The site considered here, on an RNA-binding protein from Chitinophagaceae, poses a problem of mixed chemistry. Its largely helical surface sets nonpolar and aromatic side chains among charges of both signs, and a binder covering it must compensate for the water displaced from the polar groups.

Target sequence: MGEYSLGDAIKQFLKKSRLKGSVQALQIQDVWEDIMGKTIARYTDSIKIYGDKLYVTTSVAPLKQELLFQKEKIIERVNQALGEKVIKEVIVQ

Starting nanobody (VHH) sequence: QLQLVESGGGLVQAGGSMRLSCAASRNIILYDFGWHRQAPGKQRELVAKIDLRGTSYADSVKGRFTISRDNTKNTVYLQMNSLKVEDTAVYYCAALSVSTEEEYWGQGTQVTVSS

All structures and binding effects are computed estimates that await experimental confirmation. Numbering is sequential along each chain and follows no antibody scheme. Each candidate carries replacements in the template, the best binder so far.

Should the binder carry L52→K, its predicted affinity falls sharply. In CDR2, L52 rests against target Y43 and V60 and forms a backbone hydrogen bond to Y43. The lysine candidate has no reliable bound structure, plausibly because a charge is poorly accommodated against these side chains.

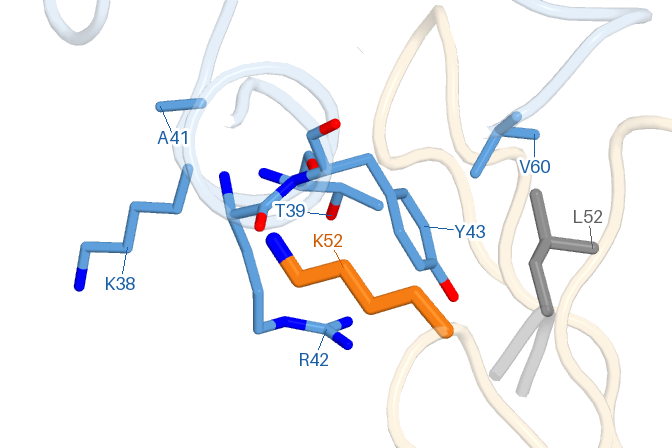
L52→K overlaid on the template pose, with the old side chain gray, the new one orange and target residues, including Y43 and V60, blue. These views use one predicted model apiece and draw its polar contacts as dashes; some don't hold up in repeat predictions, and the text doesn't count them.

Compared with the template, the binder carrying R53→Q shows a large loss of predicted affinity. R53 in CDR2 lies against target Y43, hydrogen-bonds to its backbone and forms a salt bridge with target D45. The candidate cannot be placed with confidence, which suggests that a neutral amide is no substitute for the positive charge.

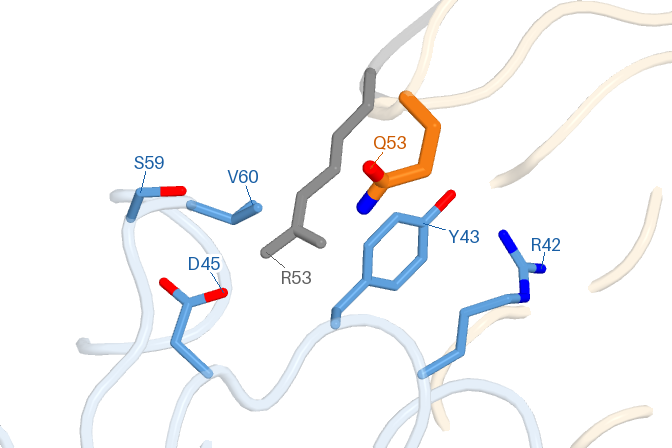
R53→Q overlaid on the template pose, near target R42, Y43 and D45.

Against the template, the E101→Q candidate loses heavily on computed affinity. E101 in CDR3 contacts target G37 and T39, hydrogen-bonding to the K38 and T39 backbone and the T39 side chain. Glutamine yields no dependable pose. Backbone NH groups at the start of a helix generally favor a carboxylate, which may explain the loss.

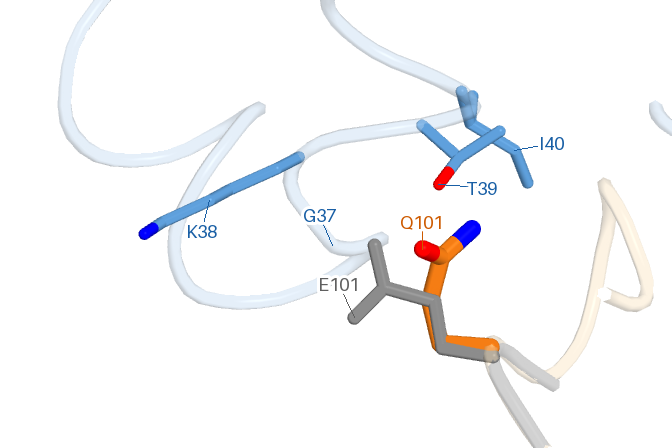
E101→Q overlaid on the template pose, beside target G37, K38 and T39.

Predicted binding under L30→T + R53→W + E101→R is severely impaired. L30 in CDR1 normally touches target P62 and E66, but this candidate finds no settled position. It shortens that side chain, removes the partner of target D45 and reverses the charge facing target T39, and these effects cannot be separated.

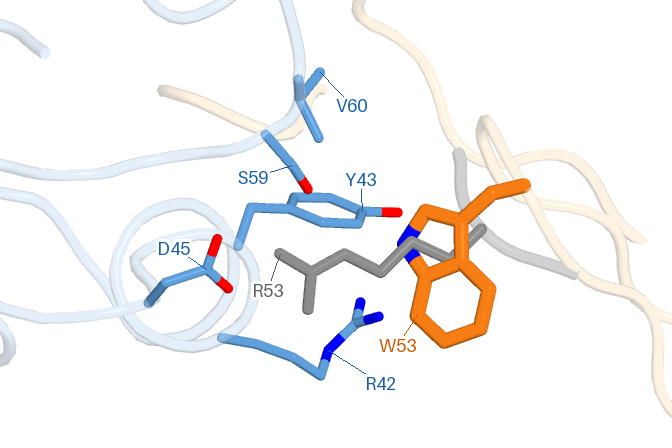
R53→W overlaid on the template pose, near target Y43, D45 and V60.

The V98→S candidate is expected to bind far less strongly. V98 in CDR3 sits against target T39 and Y43. With serine the complex is poorly defined, probably because a small polar side chain cannot supply the same nonpolar contact.

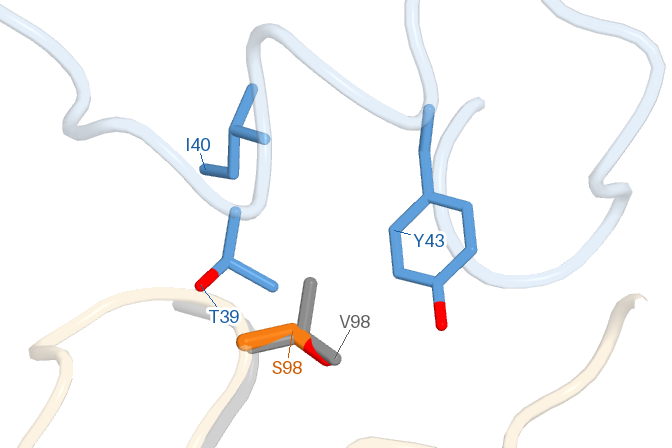
V98→S overlaid on the template pose, with target T39, I40 and Y43.

The replacement modeled next is L52→Y, and it appears to impair binding greatly. The leucine's contacts with target Y43 and V60 give way to an uncertain placement. Tyrosine adds no charge, so its bulk or shape may be the difficulty.

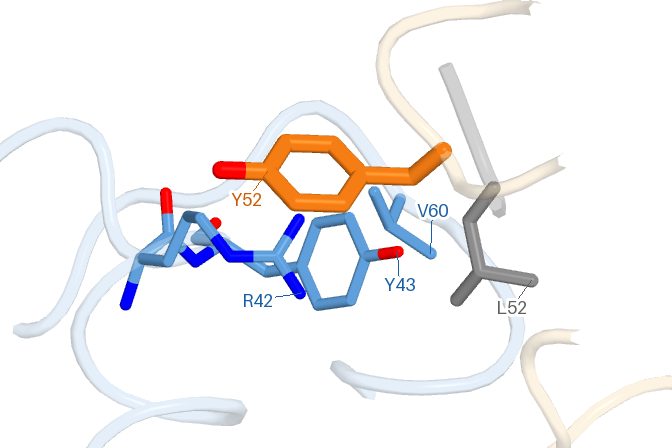
L52→Y overlaid on the template pose, beside target R42, Y43 and V60.

Should the binder carry D32→S, its computed affinity drops steeply. D32 in CDR1 forms a salt bridge with target R42 and a hydrogen bond with target Y43. Serine, shorter and neutral, presumably cannot maintain both, and no trustworthy pose emerges.

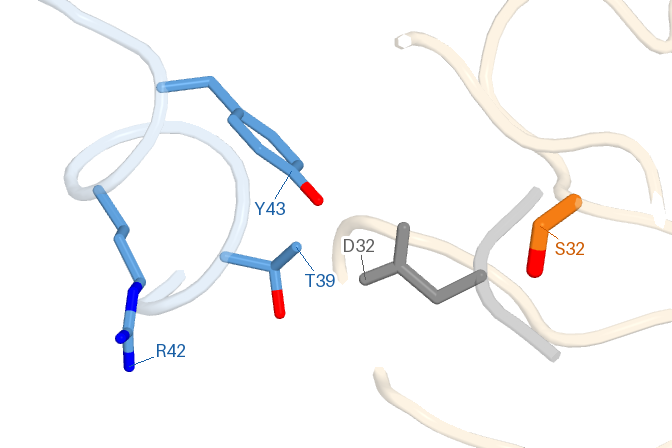
D32→S with target T39, R42 and Y43.

Compared with the template, the binder carrying I29→S shows a gain in predicted affinity. This CDR1 position touches target P62 both before and after, so the contacts do not explain the gain. S29 is carried forward in the template.

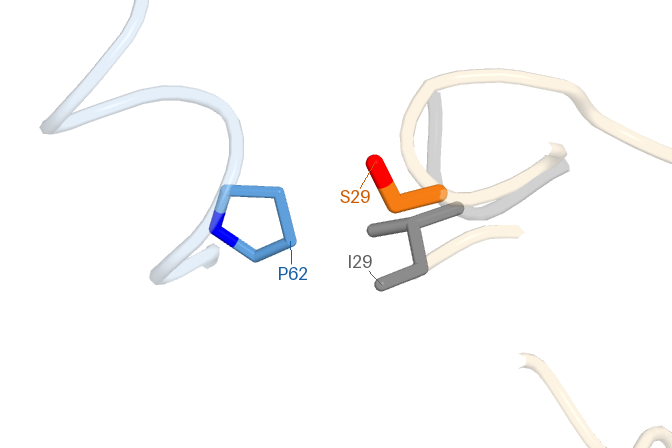
I29→S beside target P62.

Against this template, the L52→V candidate loses by a wide margin on predicted affinity. Valine is nonpolar but shorter, may not span target Y43 and V60, and gives no reliable complex. Together with lysine and tyrosine, it points to a preference for leucine's particular shape.

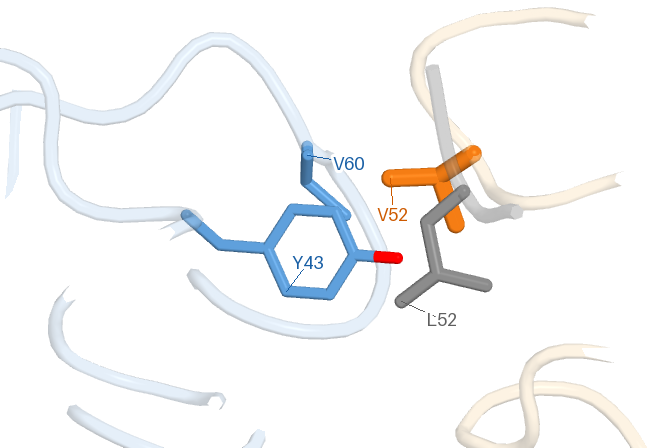
L52→V overlaid on the template pose, with target Y43 and V60.

Modeled binding under R53→Q + V98→W + E101→Q is greatly weakened. The template's contacts around target T39, Y43 and D45 give way to an unresolved pose. Each glutamine was already damaging alone, so the effect of the bulky tryptophan is unknown.

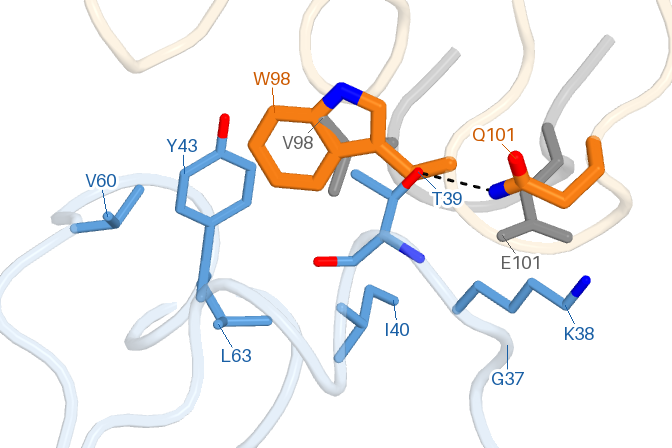
V98→W + E101→Q among target residues including K38, T39 and Y43.

The L30→T + L52→I + S99→F candidate is predicted to bind much less strongly. In the template, L30 meets target P62, L63 and E66, L52 meets target Y43 and V60, and S99 in CDR3 only grazes target M36 and I40. No convincing pose remains, and the loss of either leucine or the added ring could be responsible.

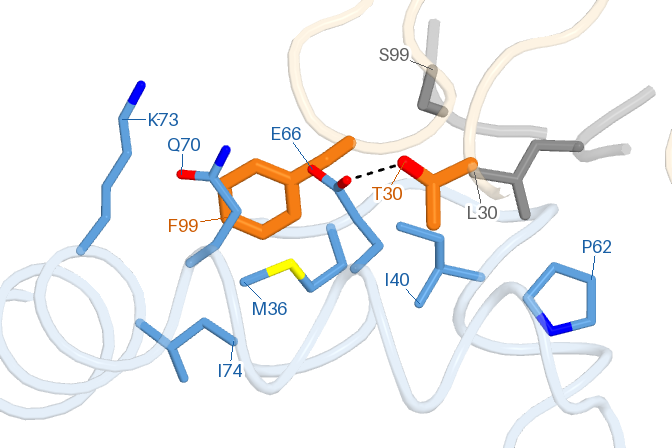
L30→T + S99→F with target residues including M36, I40, P62 and E66.

The replacement modeled here is S99→T, and it appears to enhance binding. Where serine brushes target M36 and I40, threonine rests against target E66. Its extra methyl group may allow a closer fit while the hydroxyl is retained. T99 joins S29 in the template.

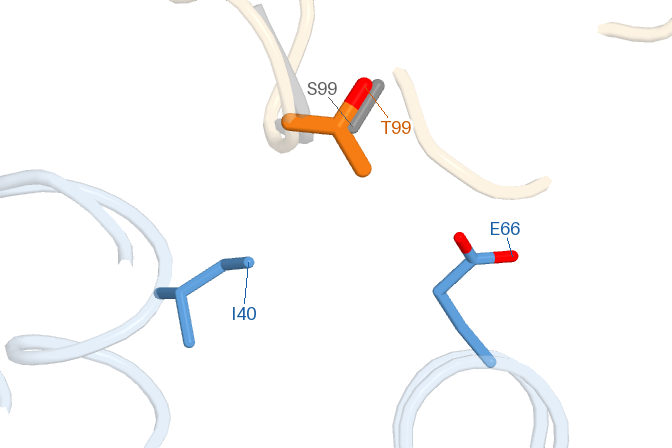
S99→T with target I40 and E66.

Should the binder carry V98→L, its expected affinity falls markedly. Leucine still contacts target T39 and Y43, but binder R53 loses a hydrogen bond to the target R42 backbone, while binder D51 gains contact with Y43. The larger side chain may shift the neighboring interface. Given the serine result, the position seems to need both nonpolar character and compact size.

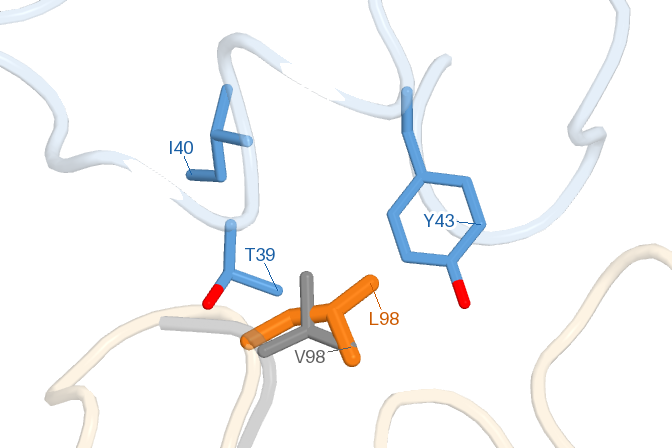
V98→L beside target T39, I40 and Y43.

Compared with the template, the binder carrying R53→E shows a large loss of computed affinity. Glutamate still lies against target Y43, but the hydrogen bonds to the target R42 and Y43 backbone disappear, and a like charge near target D45 replaces the salt bridge. As with glutamine, the result suggests a need for positive charge here.

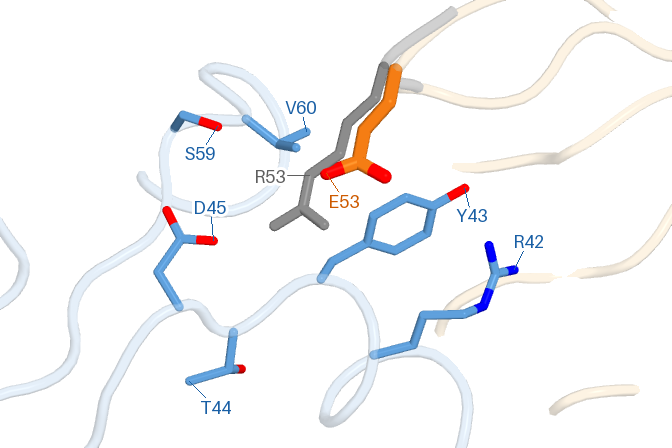
R53→E near target R42, Y43 and D45.

Against the template, the L30→G + D32→S + D51→M candidate loses heavily on predicted affinity. Binder D32 and D51, the latter in CDR2, both form salt bridges with target R42. The candidate removes both charges along with the side chain touching target P62 and E66, and its placement is uncertain. D32→S was harmful alone, but the contributions of the other two are unresolved.

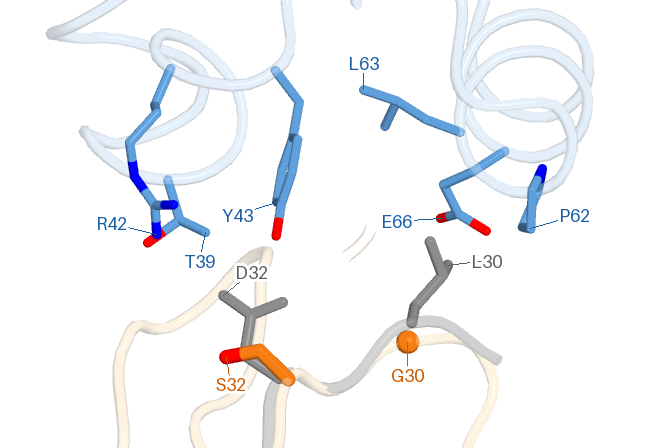
L30→G + D32→S overlaid on the template pose, near target R42, Y43, P62 and E66.

Predicted binding under D32→E + G54→S + E101→D is improved. E32 keeps the salt bridge to target R42 and both the hydrogen bond and packing with target Y43. Position 54 in CDR2 has no persistent target contact before or after. D101 retains the hydrogen bonds to target K38 and T39 but gives up glutamate's packing against them and G37. Both carboxylates thus keep their polar partners, although the contacts do not explain the gain and no single replacement can be credited. All three are carried forward.

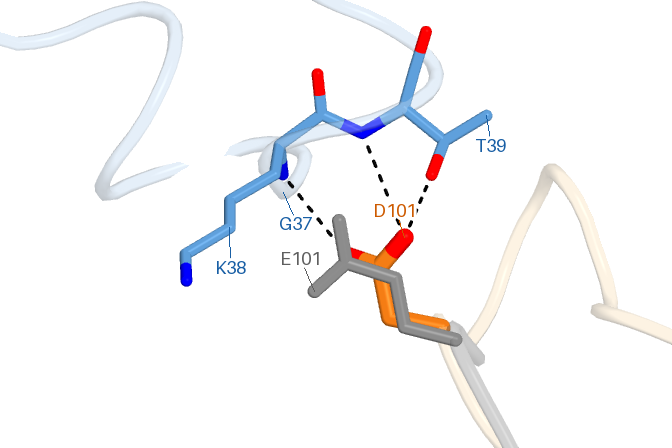
E101→D beside target G37, K38 and T39.

The best design overall carries I29→S + D32→E + G54→S + S99→T + E101→D. It is predicted to bind far better than the starting nanobody, and its interface is modeled with confidence.

Final sequence: QLQLVESGGGLVQAGGSMRLSCAASRNISLYEFGWHRQAPGKQRELVAKIDLRSTSYADSVKGRFTISRDNTKNTVYLQMNSLKVEDTAVYYCAALSVTTDEEYWGQGTQVTVSS

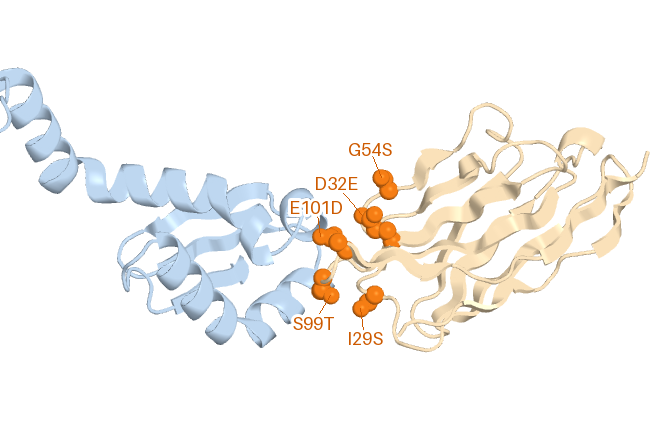
The whole final complex, with the target pale blue, the binder pale orange and side chains that differ from the start as orange spheres.

The predictions favor a binder that surrounds target Y43 with closely fitted side chains and satisfies the polar groups nearby. Binder L52 and V98 supply the nonpolar fit, and R53 supplies a positive charge for target D45. Position 32 calls for a carboxylate facing target R42 and Y43, and position 101 for another at the backbone of target K38 and T39, with E32 and D101 in the best combination tested. Toward target P62 and E66, the models prefer serine at binder position 29 and threonine at 99. L30 also contacts this patch, though it is only ever replaced alongside other residues. The predictions argue against neutralizing binder positions 32, 53 or 101, placing an acid beside target D45, or changing the size or polarity of L52 and V98, where even exchanging leucine and valine is costly.